# Shaping a nanobody against 7,8-dihydroneopterin aldolase

Our target is 7,8-dihydroneopterin aldolase from the FCB group of bacteria.

Target sequence: MTDRLRLMNLVFHAYHGLLPEEERLGQRFEVDVELLLDLAAAGRADEPQLTVDYTDALALVEQIVTQRRFGLVEALAEALAEGIRQRFSTLEGVIIRVRKPNPPVATTFDGLEVEIERRWAPS

Starting nanobody, numbered sequentially along the chain: EVQLVESGGGLVQTGGSLRLSCTASGSTLKSNLIGWYRQVPGTQYELVAGIYNDGFISYEDSVKGRFTISRDNAKNTLYLQMNSLKPEDTGMYYCAGWFIGVPSDSWGQGTQVTVSS

Here is the predicted structure of the unmutated complex.
């Protein structure tokens, strides 16, 4: 089991989606990011260079969500995972969840969520 | 069908304040999102400030700390208090929303805000 650093429920107003209403008004998006890495060395040494600066990860997620536009939440999730891989080469992987809590559909439910997991070789 | 009528725009000097109002009327007044939008370069509209169905409020970064959105449910009125206005805040401001049971988004006709140097 790999240790995790979780960024929980990042909230944005953004314009992703295929429907004209989604493009014109936007909607609330919720994002979870789990960074998969070994946290033991940083925790034992109390040294910030042995872990990931989560404020950099927060800024990267905001940049991708608010400055780019995707039709599919699956594509947004992939772009987030790829951006994290490129920025933080020491990670063992990432889990991304993207939610539309209020999609423009008639069904009464708590929204939709795409979850993806991407793992890569340790550097 | 929902009708949205904006008011409160006008001419103001840099550093001044305006309060925009948007009154809603129609067959349903519950919304998934209601807010204030302004046009950005390239003819798109962006949310300046909005209220979601759960009460969460979102602001555009450039207006945080200067603008305050609020609503009075008894009057079916949405407000935008605009303080510390800058020339770059100049534009046409629209009240718009997704209303429950309405098949398309609803937009007002806009109110002009002009901020002079």
């Amino acid at each position: 089991m790999t240790d995790r650093l979780r960024l929980m429920n990042l909230v944005f107003h953004a314009y992703h989606g295929l429907l004209p209403e989604e493009e014109r008004l936007g909607q609330r998006f919720e994002v979870d990011v789990e960074l998969l890495l070994d946290l033991a060395a940083a925790g034992r040494a109390d040294e910030p260079q042995l872990t990931v600066d989560y404020t950099d990860a927060l800024a990267l997620v905001e940049q991708i969500v608010t400055q780019r536009r995707f039709g599919l939440v699956e594509a947004l999730a992939e772009a987030l995972a790829e951006g994290i891989r490129q920025r933080f080469s020491t990670l063992e992987g990432v889990i991304i969840r993207v939610r539309k809590p209020n999609p423009p559909v008639a069904t009464t439910f708590d929204g939709l969520e795409v979850e993806i997991e991407r793992r890569w070789a340790p550097s | 069908e929902v009708q949205l009528v904006e008011s409160g725009g006008g001419l103001v000097q840099t550093g001044g304040s305006l309060r925009l109002s948007c009154t809603a009327s129609g067959s349903t007044l519950k919304s998934n999102l209601i807010g204030w939008y302004r046009q950005v370069p390239g003819t798109q509209y962006e949310l300046v400030a909005g209220i979601y169905n759960d009460g969460f409020i979102s602001y555009e970064d450039s207006v945080k700390g200067r603008f305050t959105i609020s609503r009075d449910n008894a009057k079916n009125t949405l407000y935008l208090q605009m303080n510390s206005l800058k020339p770059e805040d100049t534009g046409m401001y629209y009240c718009a929303g997704w209303f429950i049971g309405v098949p398309s988004d609803s937009w007002g006709q806009g109110t002009q805000v002009t901020v002079s140097s």

Every structure and binding outcome here is computed rather than measured.

## The helix at target E21 and the sheet at H13

Step 1 mutates the binder from N to S at position 32, P to E at 103 and D to E at 105. N32 has no steady partner, binder P103 grazes target E21, and D105 lies against target E21 and L25 while forming a salt bridge with R24. According to the prediction, the trio makes the binder better at holding the target, and this becomes the current lead.

Now S32 brushes the target's N102 to P104 loop, and E103 reaches target A106. E105 keeps the salt bridge, though it sits near the like charge of target E21. The wider reach may outweigh that repulsion.

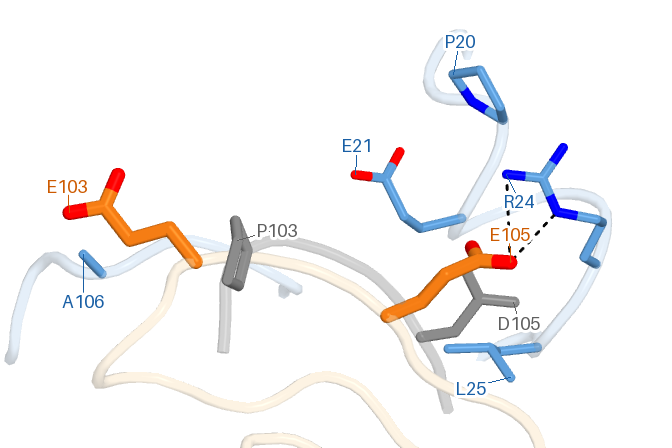
D to E at 105 and P to E at 103 near target E21, R24 and A106, with old side chains gray, new ones orange and target residues blue. In every panel, a dashed line is a polar contact in that particular model; a bond that most other predictions lack is treated as absent in the text.

Step 2 tries Y to D at position 52, F to S at 56 and G to D at 97. Y52 hydrogen-bonds to target H13 and rests against Q27 and R28; F56 also meets R28, and G97 skims target L25. So here's the deal: this variant is predicted to bind far worse. It has no reliable placement, perhaps because two rings covering the target's sheet are gone.

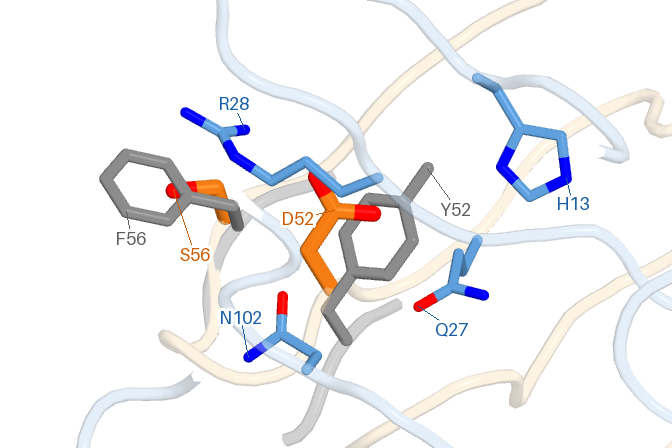
Y to D at 52 and F to S at 56, overlaid on the earlier pose near target H13 and R28.

Step 3 makes S to T at position 32, Y to F at 52 and D to S at 54. S32 lightly touches the target loop, while Y52 and D54 hydrogen-bond to target H13 and N102, respectively. Checked in silico, it looks like a large downgrade. The binding arrangement is uncertain. Phenylalanine lacks tyrosine's hydroxyl and serine is shorter than aspartate, so both bonds may suffer.

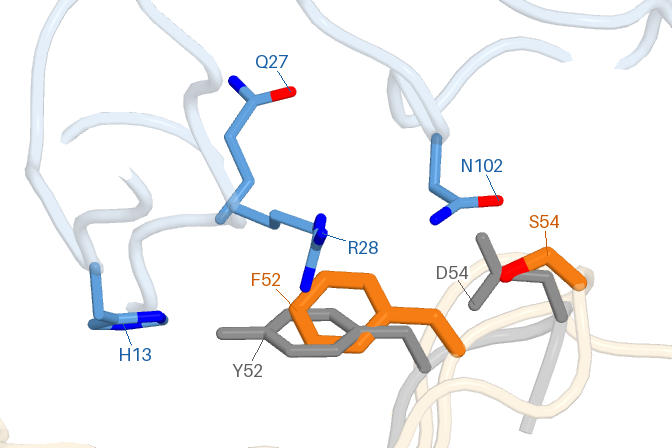
Y to F at 52 and D to S at 54 beside target H13, R28 and N102.

## Around target L25, P104 and N102

Step 4 brings L to I at position 33, W to Y at 98 and I to L at 100. L33 leans on target L25, W98 hydrogen-bonds to target E21 and covers P104 and V105, and I100 has no stable contact. The prediction has this binder holding the target better, so we carry all three forward.

I33 stays on target L25, Y98 fits against target E21 and P104 without the hydrogen bond, and L100 grazes target V105 and A106. A smaller ring may suit this spot, though we can't separate the mutations.

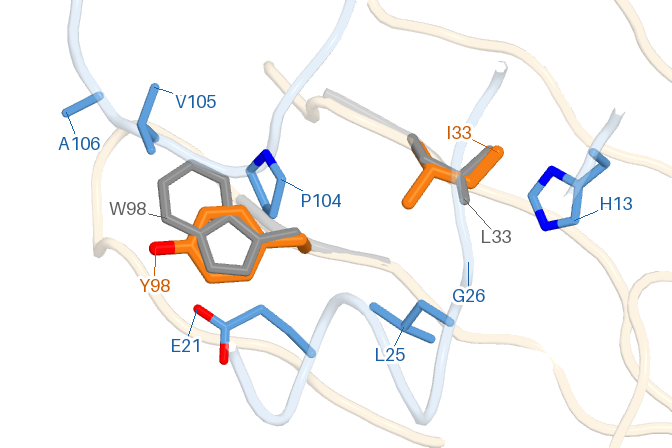
W to Y at 98 and L to I at 33 among target E21, L25 and P104.

Step 5 tries N to F at position 53, G to L at 97 and Y to L at 98. N53 skims target N102, G97 skims L25, and Y98 sits against E21 and P104. Here's the deal with this one: modelled binding is far worse. No dependable pose emerges; added bulk or the missing ring at 98 could be responsible.

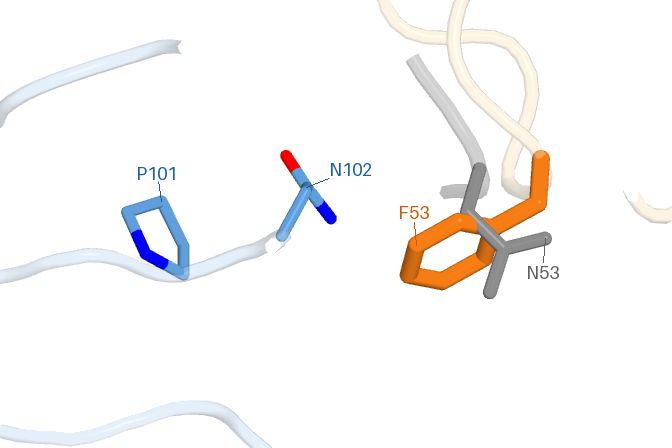
N to F at 53, superimposed on the earlier pose beside target P101 and N102.

Step 6 combines K to D at position 30, Y to F at 98 and S to G at 104. Only Y98 has steady partners, target E21 and P104. The in silico check shows a major downgrade. F98 keeps both and adds target V105, while G104 grazes E21. Binder N53 gains a hydrogen bond to target N102, and E103 leaves target A106. These contacts don't readily explain so large a drop.

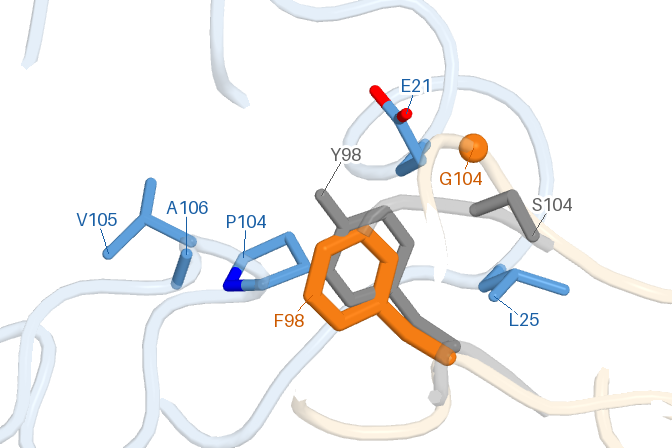
Y to F at 98 and S to G at 104 near target E21, P104 and V105.

Step 7 pairs I to K at position 33 with Y to H at 98, changing the residues against target L25 and against E21 and P104. According to the prediction, the pair makes the binder far worse at holding on. Its placement is unresolved, and polar groups plausibly make poor partners for leucine and proline.

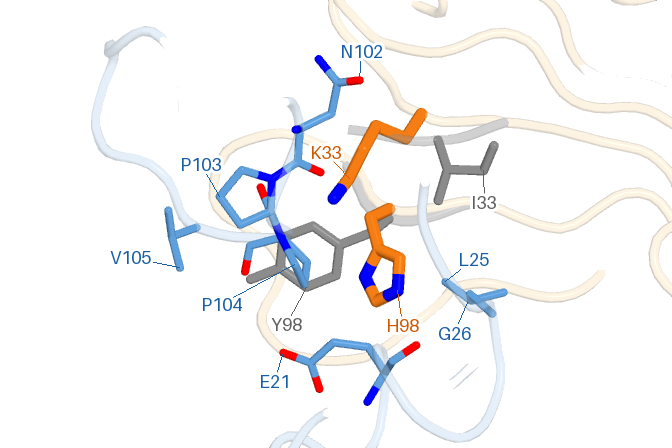
I to K at 33 and Y to H at 98, overlaid on the earlier pose near target E21, L25 and P104.

Step 8 makes D to S at position 54 and Y to R at 98. D54 hydrogen-bonds to target N102, and Y98 meets target E21 and P104. The upshot is far worse predicted binding, without a trustworthy pose. Arginine could in principle pair with E21, but that may not repay losing the ring and the aspartate.

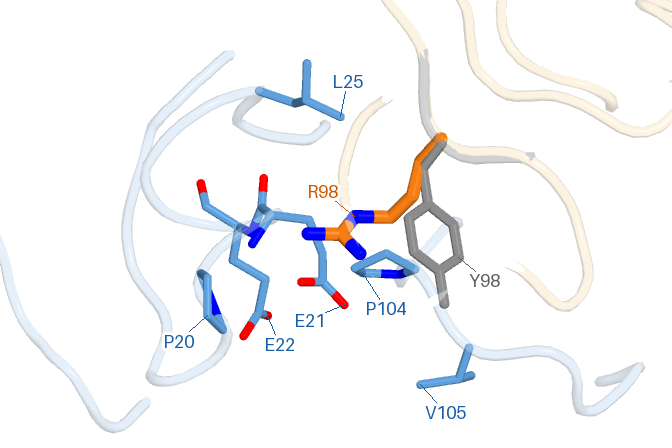
Y to R at 98, set onto the earlier pose near target E21 and P104.

Step 9 tries I to L at position 33, Y to F at 98 and L to I at 100. I33 contacts target L25, Y98 contacts E21 and P104, and L100 brushes V105 and A106. In silico, this looks like a downgrade. L33 keeps target L25, F98 adds V105, I100 settles on A106, and N53 hydrogen-bonds to N102. The contacts leave the loss unexplained: touching more need not mean fitting better.

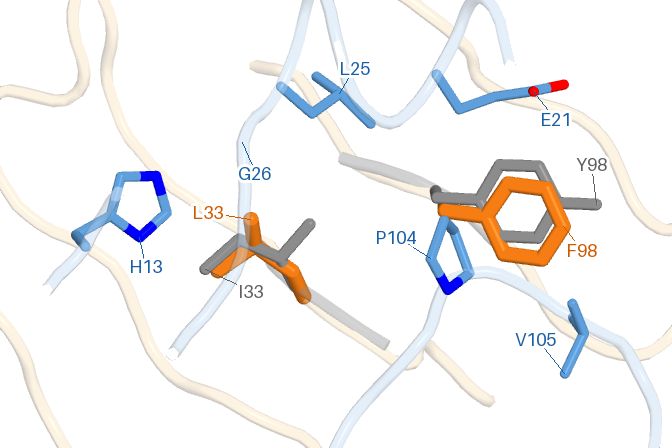
Y to F at 98 and I to L at 33 beside target L25, P104 and V105.

Step 10 restores starting residues: S to N at position 32, I to L at 33 and E to D at 105. In the current lead, these positions meet target P104, L25, and E21 with R24, respectively. The predicted hold on the target becomes far worse.

D105 keeps the salt bridge, but N32 and L33 make only glancing contact. Binder Y52 loses target N102 and E103 loses A106, although N53 gains a hydrogen bond. Looser packing is a plausible cause.

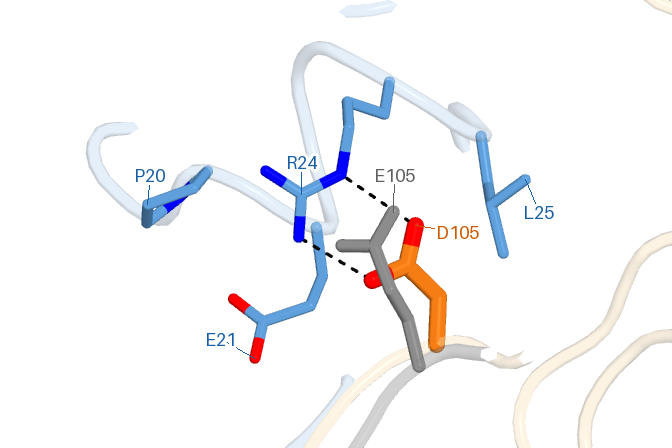
E to D at 105 beside target E21, R24 and L25.

Step 11 pairs D to S at position 54 with S to N at 58. D54 hydrogen-bonds to target N102, and S58 just reaches target H13. So here's the deal: expected binding is far worse, with no settled pose. Every variant with serine at 54 fares this way, which implicates losing the aspartate without isolating it.

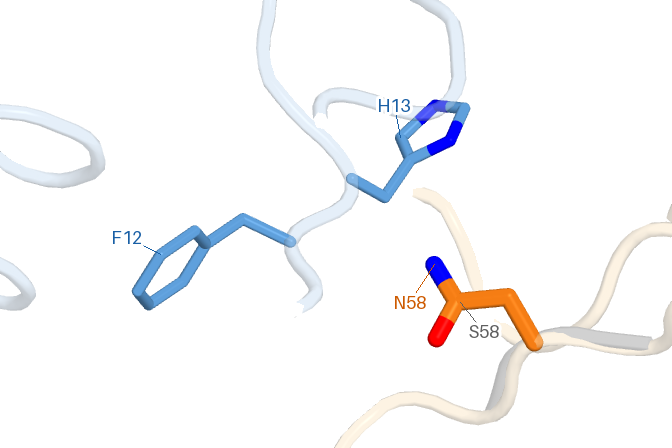
S to N at 58, overlaid on the earlier pose by target F12 and H13.

Step 12 makes Y to F at position 98 and G to S at 101. Y98 rests on target E21 and P104, while G101 has no regular partner. Checked computationally, it looks like an upgrade, and both mutations join the current lead.

F98 keeps the same partners, and S101 makes no steady contact, so the contacts don't explain the gain. Serine might restrain the binder's loop. Since F98 also appears in steps 6 and 9, we can't simply credit the ring.

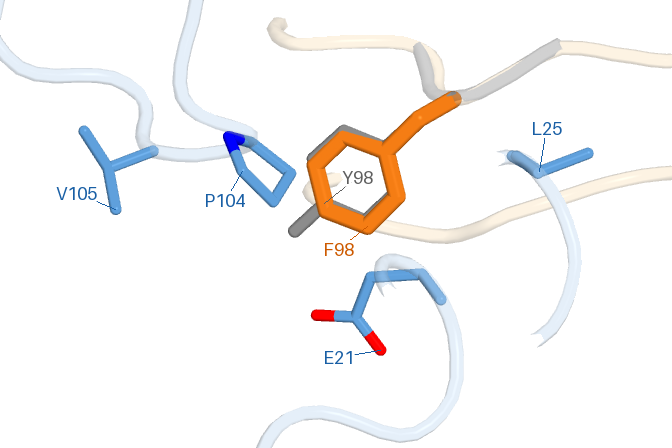
Y to F at 98 near target E21 and P104.

## The target's R28 strand and N102 to A106 loop

Step 13 tries N to G at position 53, F to R at 56 and G to T at 97. N53 and G97 skim target N102 and L25, while F56 lies across target V11 and R28. According to the prediction, the binder holds far worse. It can't be placed reliably; arginine beside target R28 may trade packing for repulsion.

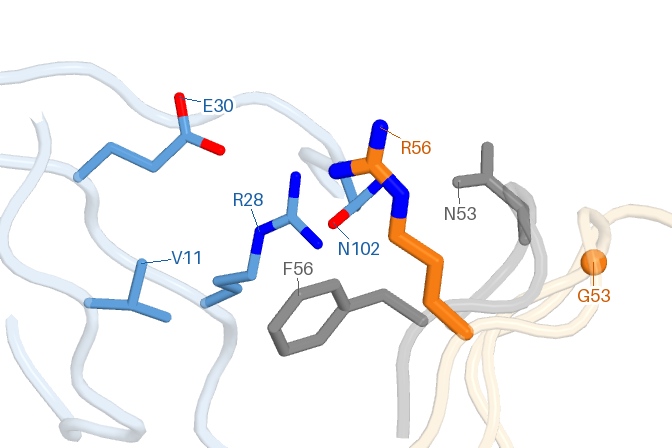
F to R at 56 and N to G at 53, superimposed on the earlier pose near target V11, R28 and N102.

Step 14 brings S to N at position 32, F to Y at 56 and S to A at 58. S32 grazes the target loop, F56 covers target V11 and R28, and S58 brushes H13. This variant, it turns out, is predicted to bind worse. N32 hydrogen-bonds to the backbone of target N102, and both N32 and L100 meet P104. But Y56 loses V11 and A58 loses H13, which may outweigh those gains.

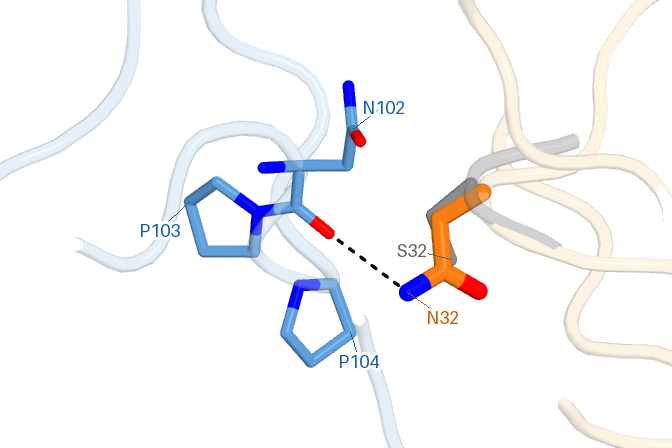
S to N at 32 beside target N102, P103 and P104.

Step 15 pairs N to G at position 53 with E to W at 103. N53 lightly touches target N102, and E103 rests on target A106. The in silico verdict is a downgrade. G53 still grazes N102, while W103 sits on target V105 instead. That shift, or glycine's flexibility, could be the cost.

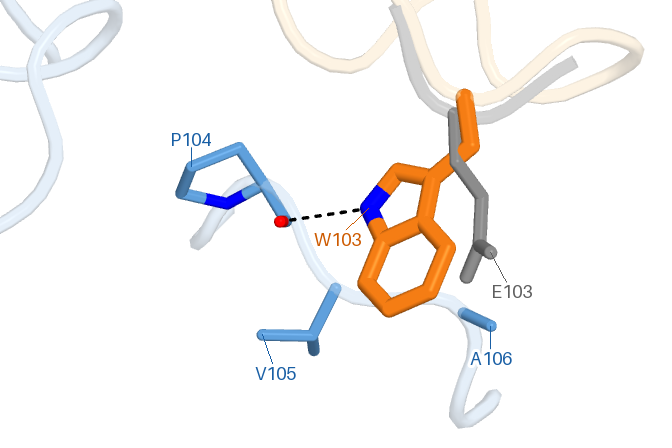
E to W at 103 near target V105 and A106.

## Target L25 and its polar neighbours

Step 16 makes I to L at position 33, F to W at 98 and E to P at 103. I33 meets target L25, F98 meets E21 and P104, and E103 meets A106. The prediction gives a far weaker hold.

W98 spreads onto target L25, Q27 and P103 too, but L33 makes only light contact, binder P103 has no steady partner, and D54 loses its hydrogen bond to target N102. The larger ring may unsettle its neighbours.

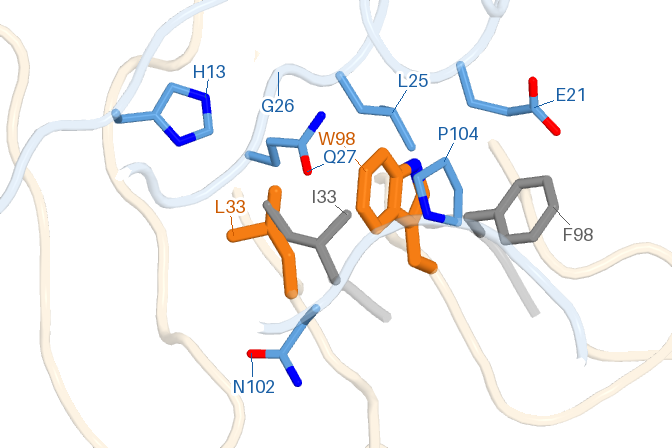
F to W at 98 and I to L at 33 among target E21, L25, Q27 and P104.

Step 17 tries S to I at position 32, I to V at 33 and L to M at 100. S32 and L100 brush the target loop, and I33 leans on target L25. Here's the deal: computed binding is far worse. Yet I32 contacts target N102 and P104, V33 keeps L25, and M100 rests on A106. The contacts offer no clear explanation.

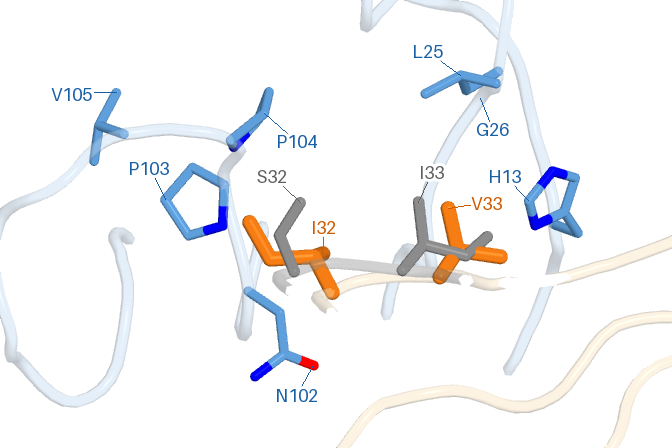
S to I at 32 and I to V at 33 near target L25, N102 and P104.

Step 18 combines Y to Q at position 52, E to M at 103 and E to Q at 105. Y52 spans target H13, Q27, R28 and N102, E103 touches A106, and E105 pairs with R24. In silico, it looks like a steep downgrade. No convincing pose appears, possibly because the glutamines supply neither the ring nor the charge.

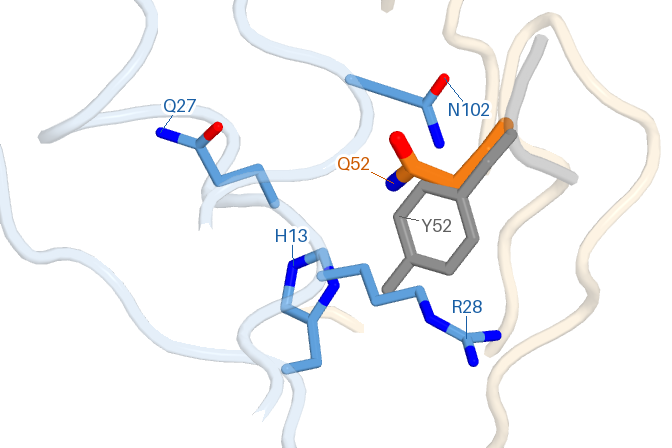
Y to Q at 52 among target H13, Q27, R28 and N102.

Step 19 makes I to V at position 33, D to L at 54 and E to L at 105. I33 contacts target L25, D54 forms a salt bridge with R28 and a hydrogen bond with N102, and E105 pairs with R24. According to the prediction, these mutations make the binder far worse at holding the target. Its pose is uncertain, perhaps because leucine can replace neither salt bridge.

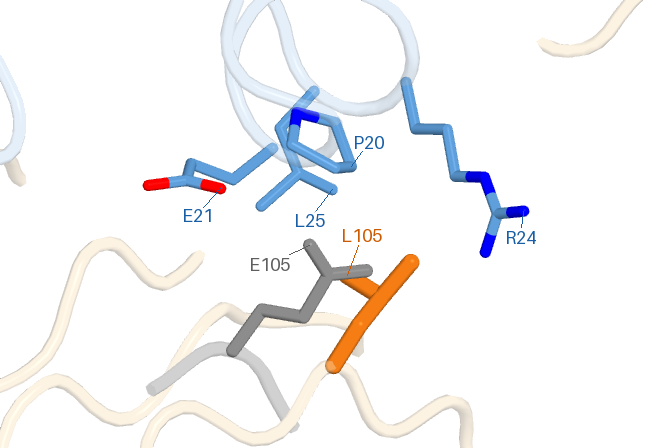
E to L at 105 beside target E21, R24 and L25.

## The whole interface

The best design comes from step 12, carries the mutations of steps 1 and 4 with position 98 updated to F, and is predicted to bind far better than the start.

Its sequence: EVQLVESGGGLVQTGGSLRLSCTASGSTLKSSIIGWYRQVPGTQYELVAGIYNDGFISYEDSVKGRFTISRDNAKNTLYLQMNSLKPEDTGMYYCAGFFLSVESESWGQGTQVTVSS

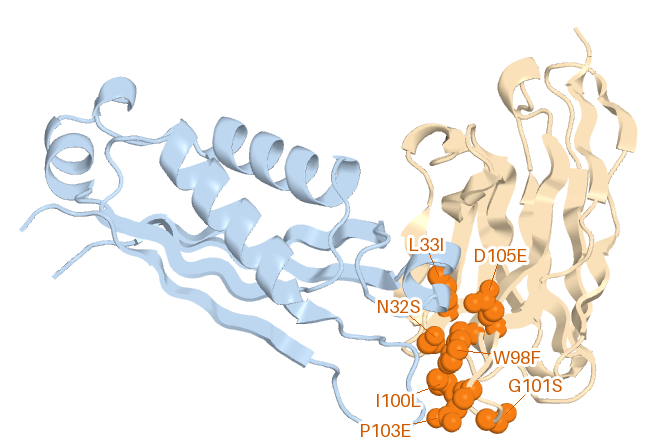
The final complex, with the target pale blue, the binder pale orange and side chains that differ from the start as orange spheres.

So what does this target want? On its sheet, the predictions favor aromatic rings: binder Y52, hydrogen-bonded to target H13, and F56 across target V11 and R28. They favor acids facing the target's arginines, with D54 at R28 and N102, and E105 at R24.

Around target L25, they favor I33 alongside the binder's framework residues Y37 and W107. Those two, like binder L47 at target H13 and Y15, are never varied. Along the target loop, the preferred combination is a small S32, a single ring at 98 against P104, and E103 against A106.

The predictions discourage stripping those rings or acids, putting charge at 33 or 98, and enlarging G97. Because the mutations always come in groups, these are inferences about combinations, and extra contacts alone are a poor guide to predicted binding.